# Minibinder design review: an Achromobacter peptidase domain

The target was the Peptidase S24/S26A/S26B/S26C domain-containing protein from an unclassified Achromobacter.

Target sequence: MPHSPALLLTAEPIEVRAKLTALSDGSITYRSEDTVSGYLDMCTQHMSVYAIQVDGDGLAPLARNGWYLIVTPDVGPKPGDYALVVRENGDEQVLEYLFSRGGTREFMLLGDRGRVTVKADEDALLTTIAAVVSPSMYKPAAEPKQK

Starting binder: MATFEFDPSKSFEENKRAIYRIAEAIIADAVRRGASVSEDYRAVLAQLYEQAADPDVSRRSRRDIKILIYEYARILFRAEKELREAA

Backbone model:
Amino acid sequence: MPHSPALLLTAEPIEVRAKLTALSDGSITYRSEDTVSGYLDMCTQHMSVYAIQVDGDGLAPLARNGWYLIVTPDVGPKPGDYALVVRENGDEQVLEYLFSRGGTREFMLLGDRGRVTVKADEDALLTTIAAVVSPSMYKPAAEPKQK
Amino acid sequence: MATFEFDPSKSFEENKRAIYRIAEAIIADAVRRGASVSEDYRAVLAQLYEQAADPDVSRRSRRDIKILIYEYARILFRAEKELREAA
Repeated sequence: MPHSPALLLTAEPIEVRAKLTALSDGSITYRSEDTVSGYLDMCTQHMSVYAIQVDGDGLAPLARNGWYLIVTPDVGPKPGDYALVVRENGDEQVLEYLFSRGGTREFMLLGDRGRVTVKADEDALLTTIAAVVSPSMYKPAAEPKQK
Repeated sequence: MATFEFDPSKSFEENKRAIYRIAEAIIADAVRRGASVSEDYRAVLAQLYEQAADPDVSRRSRRDIKILIYEYARILFRAEKELREAA
């Protein structure tokens, strides 16, 4: 019986869809781009990924200025994973996921600088960081034609 | 009241514009009421999660819906923070 080979997983490039600016305190500002400006030249088995360019060194040592975060919004973090977290209070951060207990979710600030607790009744949206890659993987998209 | 349905026959940008309009309406209502965005925001978010979980949705559409979930929540949580801080 035939089955789908793993080769089908390389059909789609990893689109760069956003940038983020990181501050030294770990907070971020995420900016969604209206069009895909470029791609990462790499294969992945994750079909639901996209890339975010990092602006600044506020995420060091996780990621440097100009590097890319490959994120998977459909996969929750495992202990030790980093994630983009936007909280109901409006905070946006990159945090290390530690564990969940009684509906609360516990995170660590980058650099082990303290705990962040998201309570069971607080909304927070996460997107897991699957990989961090250098700008050497980047390829620009073809420029749109002008009239 | 507020409803959103992802349309796979439309571009990502068209779907994004549609959910941004809903977010803007929710924010405008919250400003008018001096209240939080919480209930209408959650209803639309639940609709998006339900649409992403549909087994007939393509992998590309599921990714796009998940991107929109995150961006939609960002807009509303940022707006909520700004409203709270302006008070």

Every structure and binding outcome here came from prediction, not measurement.

## The target's strands and acidic loops

The first variant carried leucine 76 to isoleucine and lysine 81 to arginine, both in helix 3, and was predicted to bind more readily. Position 76 made no steady contact either way. Lys81 had rested against the target's Gly90; Arg81 also reached Asn89, hydrogen-bonded to the Gly90 backbone and formed a salt bridge with Asp91. Arginine's broad charged group probably explained the gain. Both swaps entered the template, the best design so far.

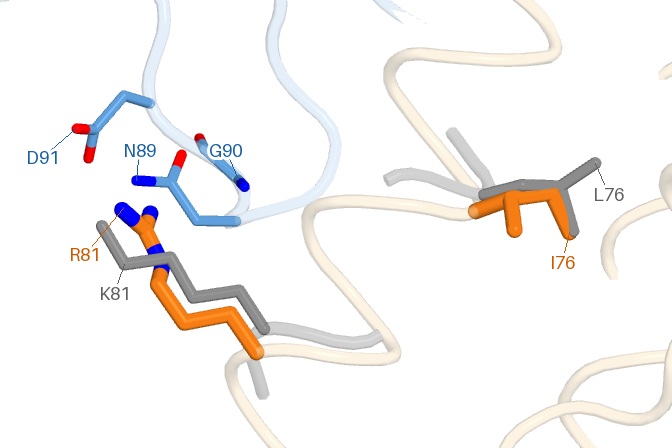
Lysine 81 to arginine and leucine 76 to isoleucine, with old side chains gray, new ones orange and target Asn89, Gly90 and Asp91 blue. Dashes in these pictures mark polar contacts in a single prediction; only those that persist from model to model count as bonds in the text.

With arginine 42 to phenylalanine and tyrosine 70 to aspartate, predicted affinity fell sharply. In helix 2, Arg42 had paired with target Glu88 and Asp123, while helix 3's Tyr70 lay against target Tyr30, Leu84, Val86, Leu125 and Leu126. No reliable pose emerged, plausibly because salt bridges were removed and a carboxylate faced a hydrophobic patch.

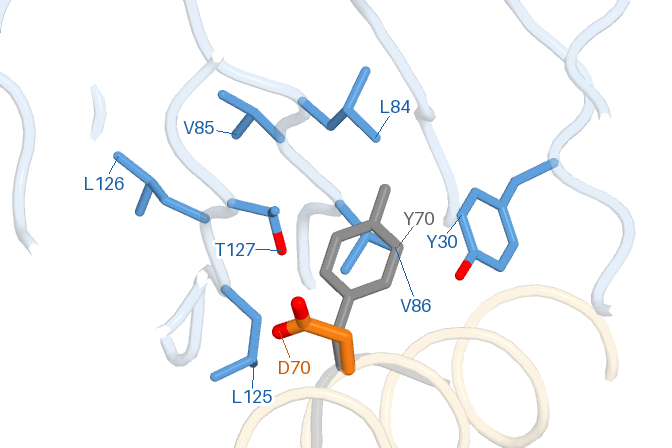
Tyrosine 70 to aspartate, overlaid on the template's pose near target Tyr30, Leu84, Val86 and Leu125.

Once the binder acquired lysine 16 to proline and arginine 74 to tryptophan, the modelled complex was far less stable, with no dependable geometry. Lys16 had bonded to target Ser32, Glu33 and Asp34; Arg74 had lain across target Tyr30 and Val86 and paired with Glu92. Both charges were gone, and proline may also have disturbed helix 1.

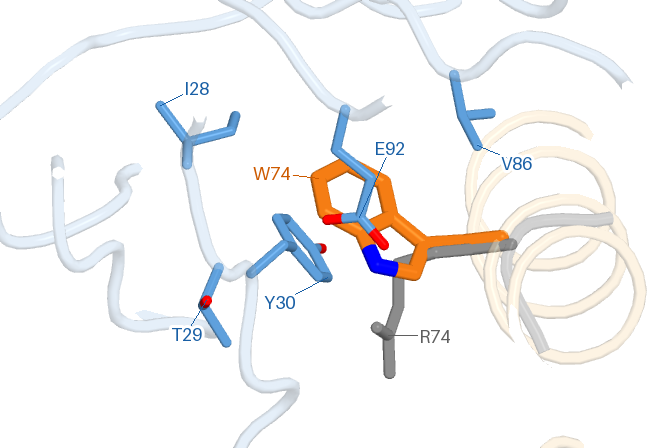
Arginine 74 to tryptophan, overlaid on the template's pose near target Tyr30, Val86 and Glu92.

For the variant with tyrosine 70 to alanine and arginine 78 to leucine, predicted binding was much weaker than the template's. The binder could not be placed reliably. Alanine was presumably too small to cover the target's hydrophobic patch, and leucine could not replace Arg78's salt bridge to target Glu92.

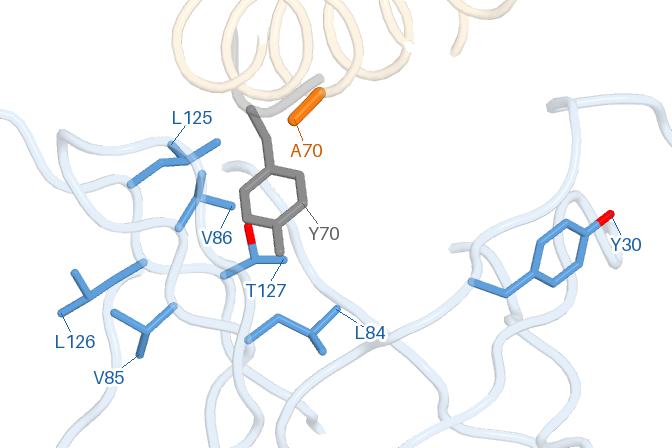
Tyrosine 70 to alanine, beside target Tyr30, Leu84, Val86 and Leu125.

Carrying arginine 59 to leucine and arginine 81 to tyrosine, the binder was predicted to bind far less readily, in no clear orientation. Arg59 had only grazed target His46, Met47 and Ser48, so losing Arg81's salt bridge seemed the likelier cause.

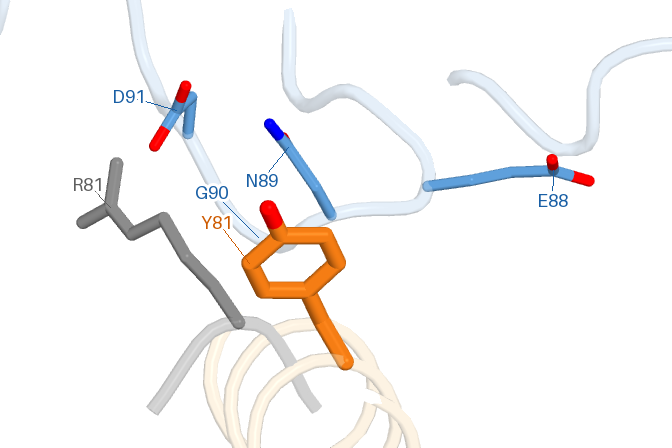
Arginine 81 to tyrosine, beside target Glu88 through Asp91.

When arginine 78 to valine and arginine 81 to glutamine went in, computed affinity dropped steeply and the pose became uncertain. The arginines had paired with target Glu92 and Asp91, respectively. Glutamine can hydrogen-bond, but neither replacement offered the positive charge this acidic stretch appeared to favor.

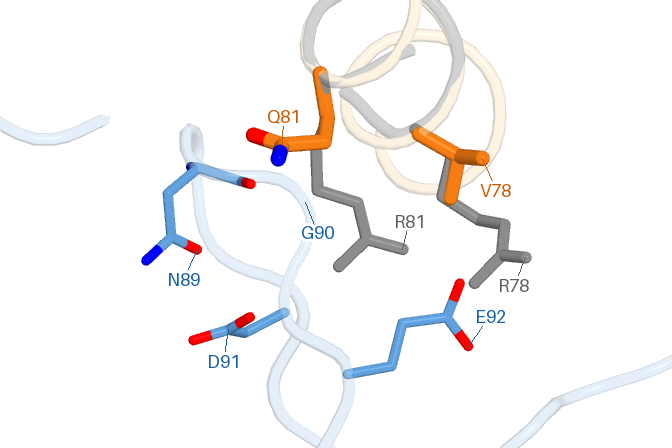
Arginine 78 to valine and arginine 81 to glutamine, overlaid on the template's pose near target Asp91 and Glu92.

Given glutamate 71 to aspartate and arginine 81 to isoleucine, the complex was expected to be much less stable. Glu71 had hydrogen-bonded to target Tyr30 and Ser32, which the shorter aspartate might not reach, and isoleucine could not pair with target Asp91. No trustworthy structure was available to check either idea.

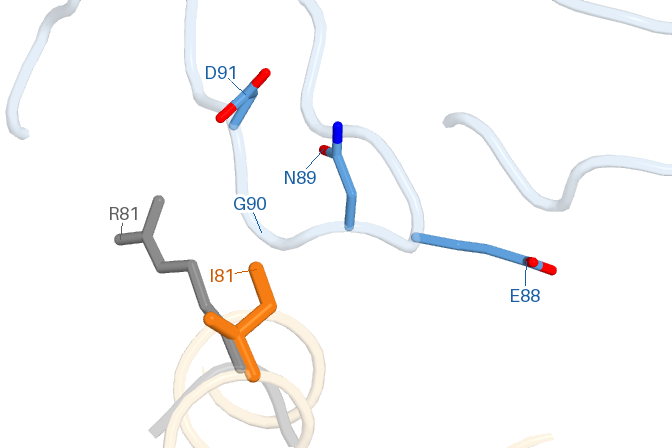
Arginine 81 to isoleucine, overlaid on the template's pose near target Glu88 through Asp91.

The variant combining arginine 60 to leucine with arginine 81 to lysine had far weaker predicted binding. Leu60 touched target Glu12 but gave up salt bridges to Glu12 and Glu15. Lys81 still paired with target Asp91, yet lost the Asn89 contact and the Gly90 backbone bond. Either end of helix 3 could have been responsible.

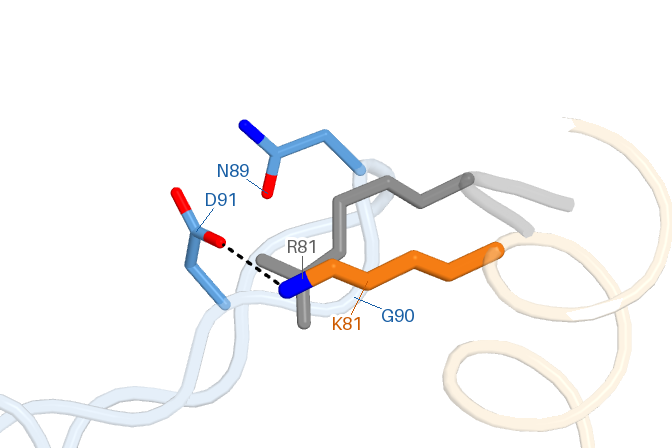
Arginine 81 to lysine, beside target Asn89, Gly90 and Asp91.

## Helix 1 and the middle of helix 3

Bearing lysine 16 to leucine and isoleucine 69 to leucine, the binder was modelled as binding far less readily. Leu16 lost hold of target Ser32 through Asp34, and Leu69 only brushed target Leu125, where isoleucine had fitted closely. Binder Tyr70 and Glu71 also left target Tyr30, suggesting a wider disturbance that Tyr70's new bond to target Glu92 did not offset.

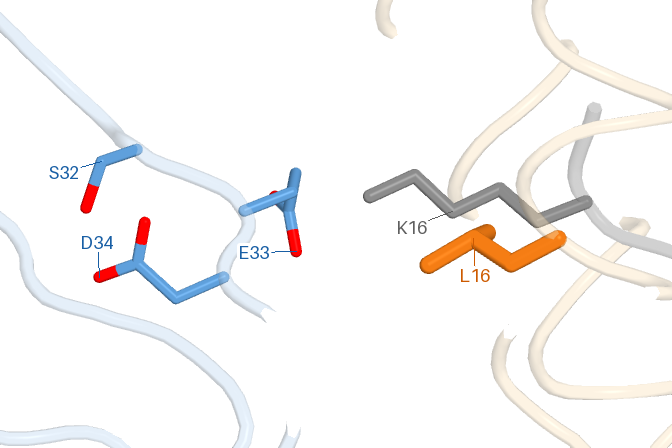
Lysine 16 to leucine, beside target Ser32, Glu33 and Asp34.

Introducing isoleucine 67 to arginine and glutamate 71 to tyrosine greatly lowered predicted affinity and left the placement unresolved. Ile67 had sat against target Tyr50. Arginine there may have been repelled by the target's nearby Arg17, while a bulky ring probably could not reproduce Glu71's hydrogen bonds.

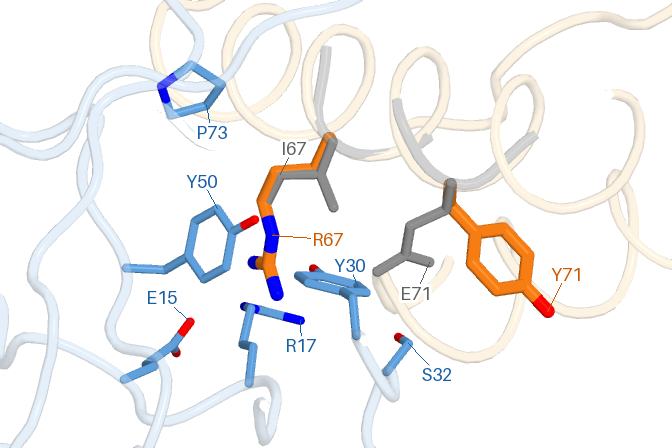
Isoleucine 67 to arginine and glutamate 71 to tyrosine, overlaid on the template's pose near target Arg17, Tyr30, Ser32 and Tyr50.

## Around target Val86 and Asp91

With phenylalanine 12 to methionine and phenylalanine 77 to methionine, the computed complex was far less stable and had no settled pose. Phe12 had leaned on target Arg17, and Phe77 on target Val86, Arg87, Glu88, Asp123 and Leu125. Methionine is also hydrophobic, so a flat, rigid ring may have mattered at one or both sites.

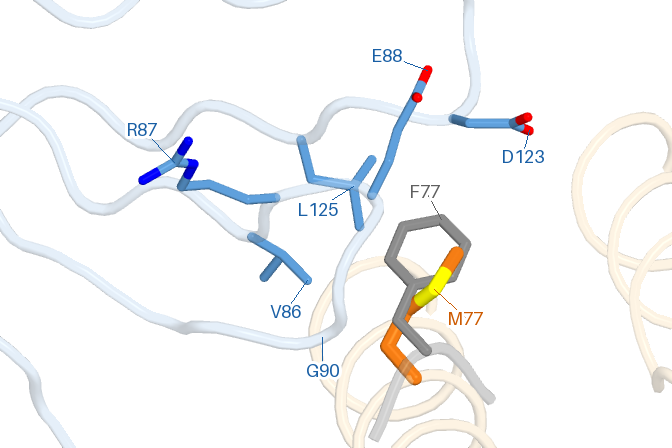
Phenylalanine 77 to methionine, beside target Val86, Glu88, Asp123 and Leu125.

For arginine 63 to methionine plus phenylalanine 77 to glutamine, predicted binding was much weaker, with no credible arrangement. Arg63 had paired with target Glu15 and hydrogen-bonded to the Val49 backbone. Methionine could do neither, and polar glutamine was probably a poor cover for target Val86 and Leu125.

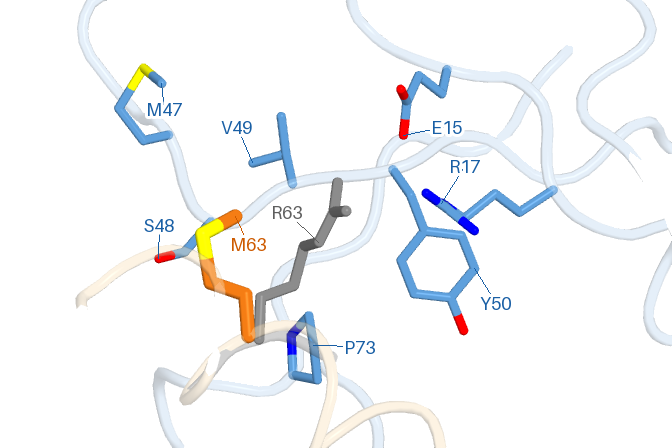
Arginine 63 to methionine, overlaid on the template's pose near target Glu15, Ser48 and Val49.

Carrying arginine 78 to asparagine and arginine 81 to threonine, the binder was expected to bind far less readily, and its position was uncertain. These short, neutral side chains likely left target Glu92 and Asp91 without their former salt bridges to these positions.

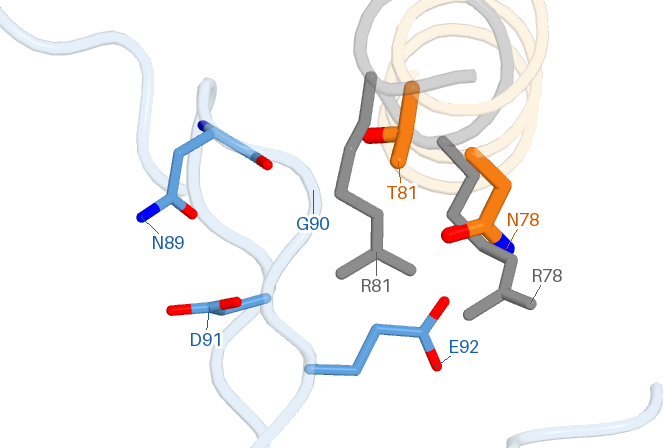
Arginine 78 to asparagine and arginine 81 to threonine, overlaid on the template's pose near target Asp91 and Glu92.

When lysine 66 to tyrosine and phenylalanine 77 to histidine were introduced, modelled affinity fell steeply. Lys66 had touched target Pro73 and paired with Asp74. Histidine kept a ring at 77, but a smaller, more polar one. Without a reliable pose, this variant alone could not separate the swaps.

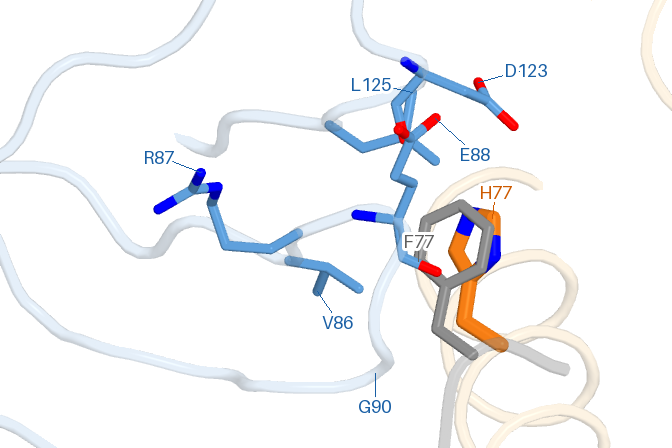
Phenylalanine 77 to histidine, beside target Val86, Glu88, Asp123 and Leu125.

After lysine 16 to leucine and arginine 81 to lysine, the complex was predicted to be much less stable. Leu16 merely skimmed target Asp34, and Lys81 again missed the target's Gly90 backbone bond. The binder shifted, breaking Arg63's bonds and bringing Glu71 near target Asp34 and Arg74 near target Arg31. These like-charge encounters suggested that the replaced residues had helped keep the binder aligned.

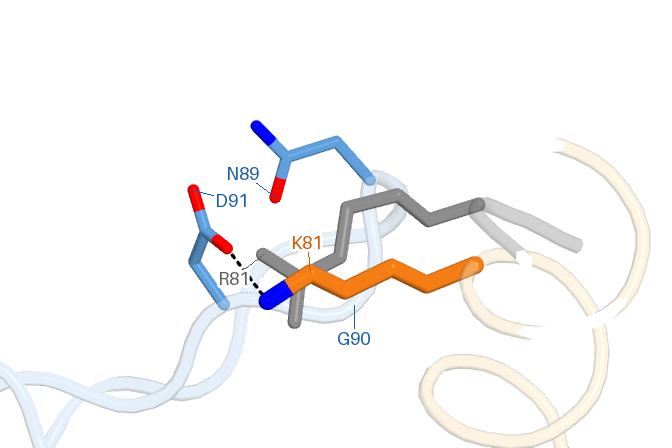
Arginine 81 to lysine, with target Asn89, Gly90 and Asp91.

## The patch around target Tyr30 and Leu84

The variant with serine 38 to asparagine and tyrosine 70 to histidine had stronger predicted binding than the template and replaced it. Loop position 38 had no lasting target contact before or after. His70 still covered target Tyr30, Leu84, Val86 and Leu125, though not Leu126; set against aspartate and alanine, this suggested that a ring suited the site. Binder Phe12 moved from target Arg17 to Ser32 and Asp34, and binder Glu13 approached that same aspartate. The contacts did not clearly explain the gain.

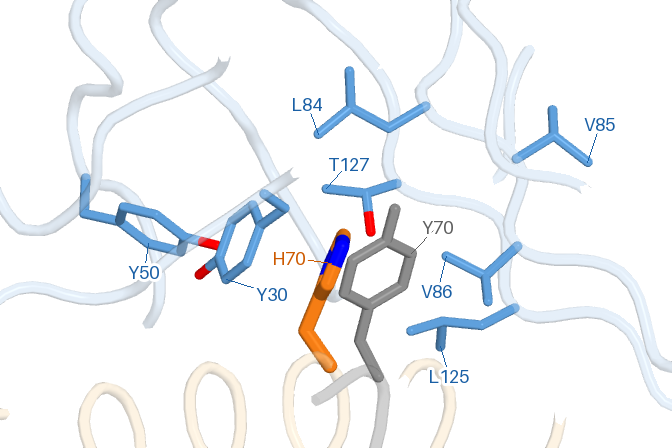
Tyrosine 70 to histidine, beside target Tyr30, Leu84, Val86 and Leu125.

## Helix 1 and the start of helix 3

Bearing lysine 16 to glutamate and arginine 63 to lysine, the binder was predicted to bind far less readily than the new template, with no convincing pose. Glutamate probably turned attraction to target Asp34 into repulsion. Lysine kept the charge with which Arg63 had engaged target Glu12 and Glu15, but perhaps not its fit against Ser48 and Tyr50.

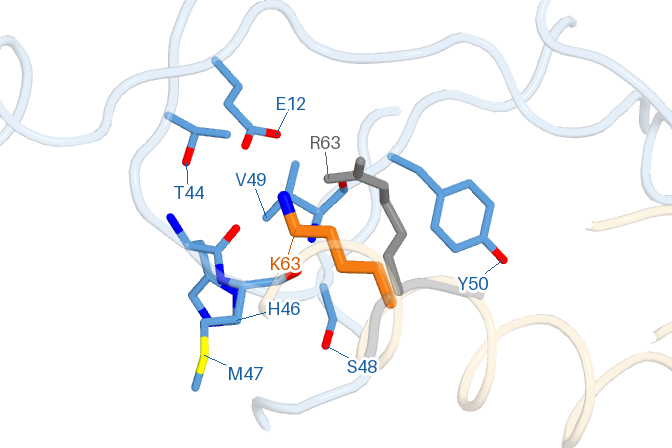
Arginine 63 to lysine, overlaid on the template's pose near target Glu12, Ser48 and Tyr50.

Putting in arginine 63 to lysine and aspartate 64 to asparagine cut computed affinity sharply. Lys63 kept the salt bridges but lost contact with target Ser48 and Tyr50. Asn64 reduced a salt bridge with target Arg17 to a hydrogen bond, possibly leaving that charge less well balanced beside binder Arg60 and Lys63. Binder Phe12 and His70 also lost some packing.

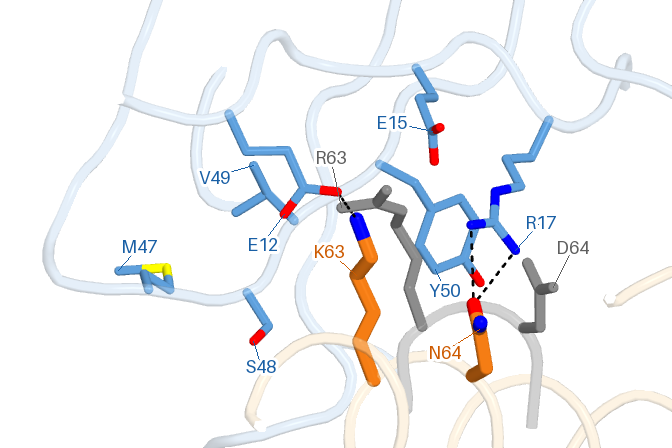
Arginine 63 to lysine and aspartate 64 to asparagine, beside target Glu12, Glu15, Arg17 and Tyr50.

Once the binder acquired glutamate 13 to alanine and lysine 66 to tyrosine, the modelled complex was more stable, and both swaps were kept. Ala13 still touched target Asp34, without the like charge. Tyr66 traded the salt bridge to target Asp74 for packing against Ser48, Pro73 and Asp74, while binder Arg59 gained bonds to target Glu12 and the Thr10 backbone. Either swap could have helped. Tyr66's acceptance here pointed to His77 as the likelier problem in their earlier pairing.

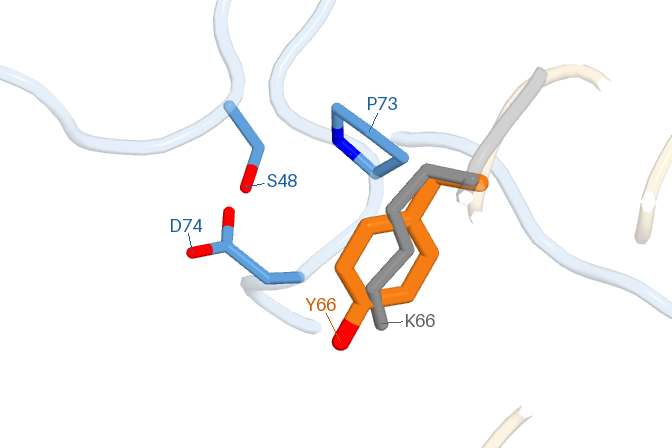
Lysine 66 to tyrosine, beside target Ser48, Pro73 and Asp74.

## The whole interface

That variant was the best overall, with far better predicted binding than the start. It carried Ala13, Asn38, Tyr66, His70, Ile76 and Arg81.

Final binder: MATFEFDPSKSFAENKRAIYRIAEAIIADAVRRGASVNEDYRAVLAQLYEQAADPDVSRRSRRDIYILIHEYARIIFRAERELREAA

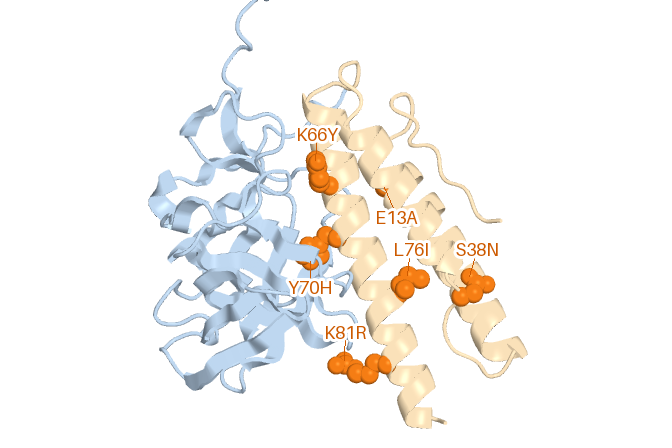
The final complex, with the target pale blue, the binder pale orange and side chains changed from the start as orange spheres.

Because swaps came in pairs, individual preferences remained inferences. The predictions favored a helix 3 with rings over the target's hydrophobic strands: His70 (or tyrosine) near Tyr30, Leu84 and Leu125, and Phe77 near Val86. Alongside these, they favored nonpolar Ile67 against target Tyr50 and Glu71 reaching target Ser32, and accommodated Tyr66 against target Pro73.

Around that center, they favored complementary charges: binder Arg78 and Arg81 for target Glu92 and Asp91, Lys16 for target Asp34, Arg42 for target Glu88 and Asp123, Arg60 and Arg63 for target Glu15, and Asp64 for target Arg17. They disfavored neutralizing these residues, placing acids opposite target Asp34 and removing the rings at 70 or 77. Even lysine for arginine at 63 or 81 appeared only in variants predicted to bind much more weakly than their templates.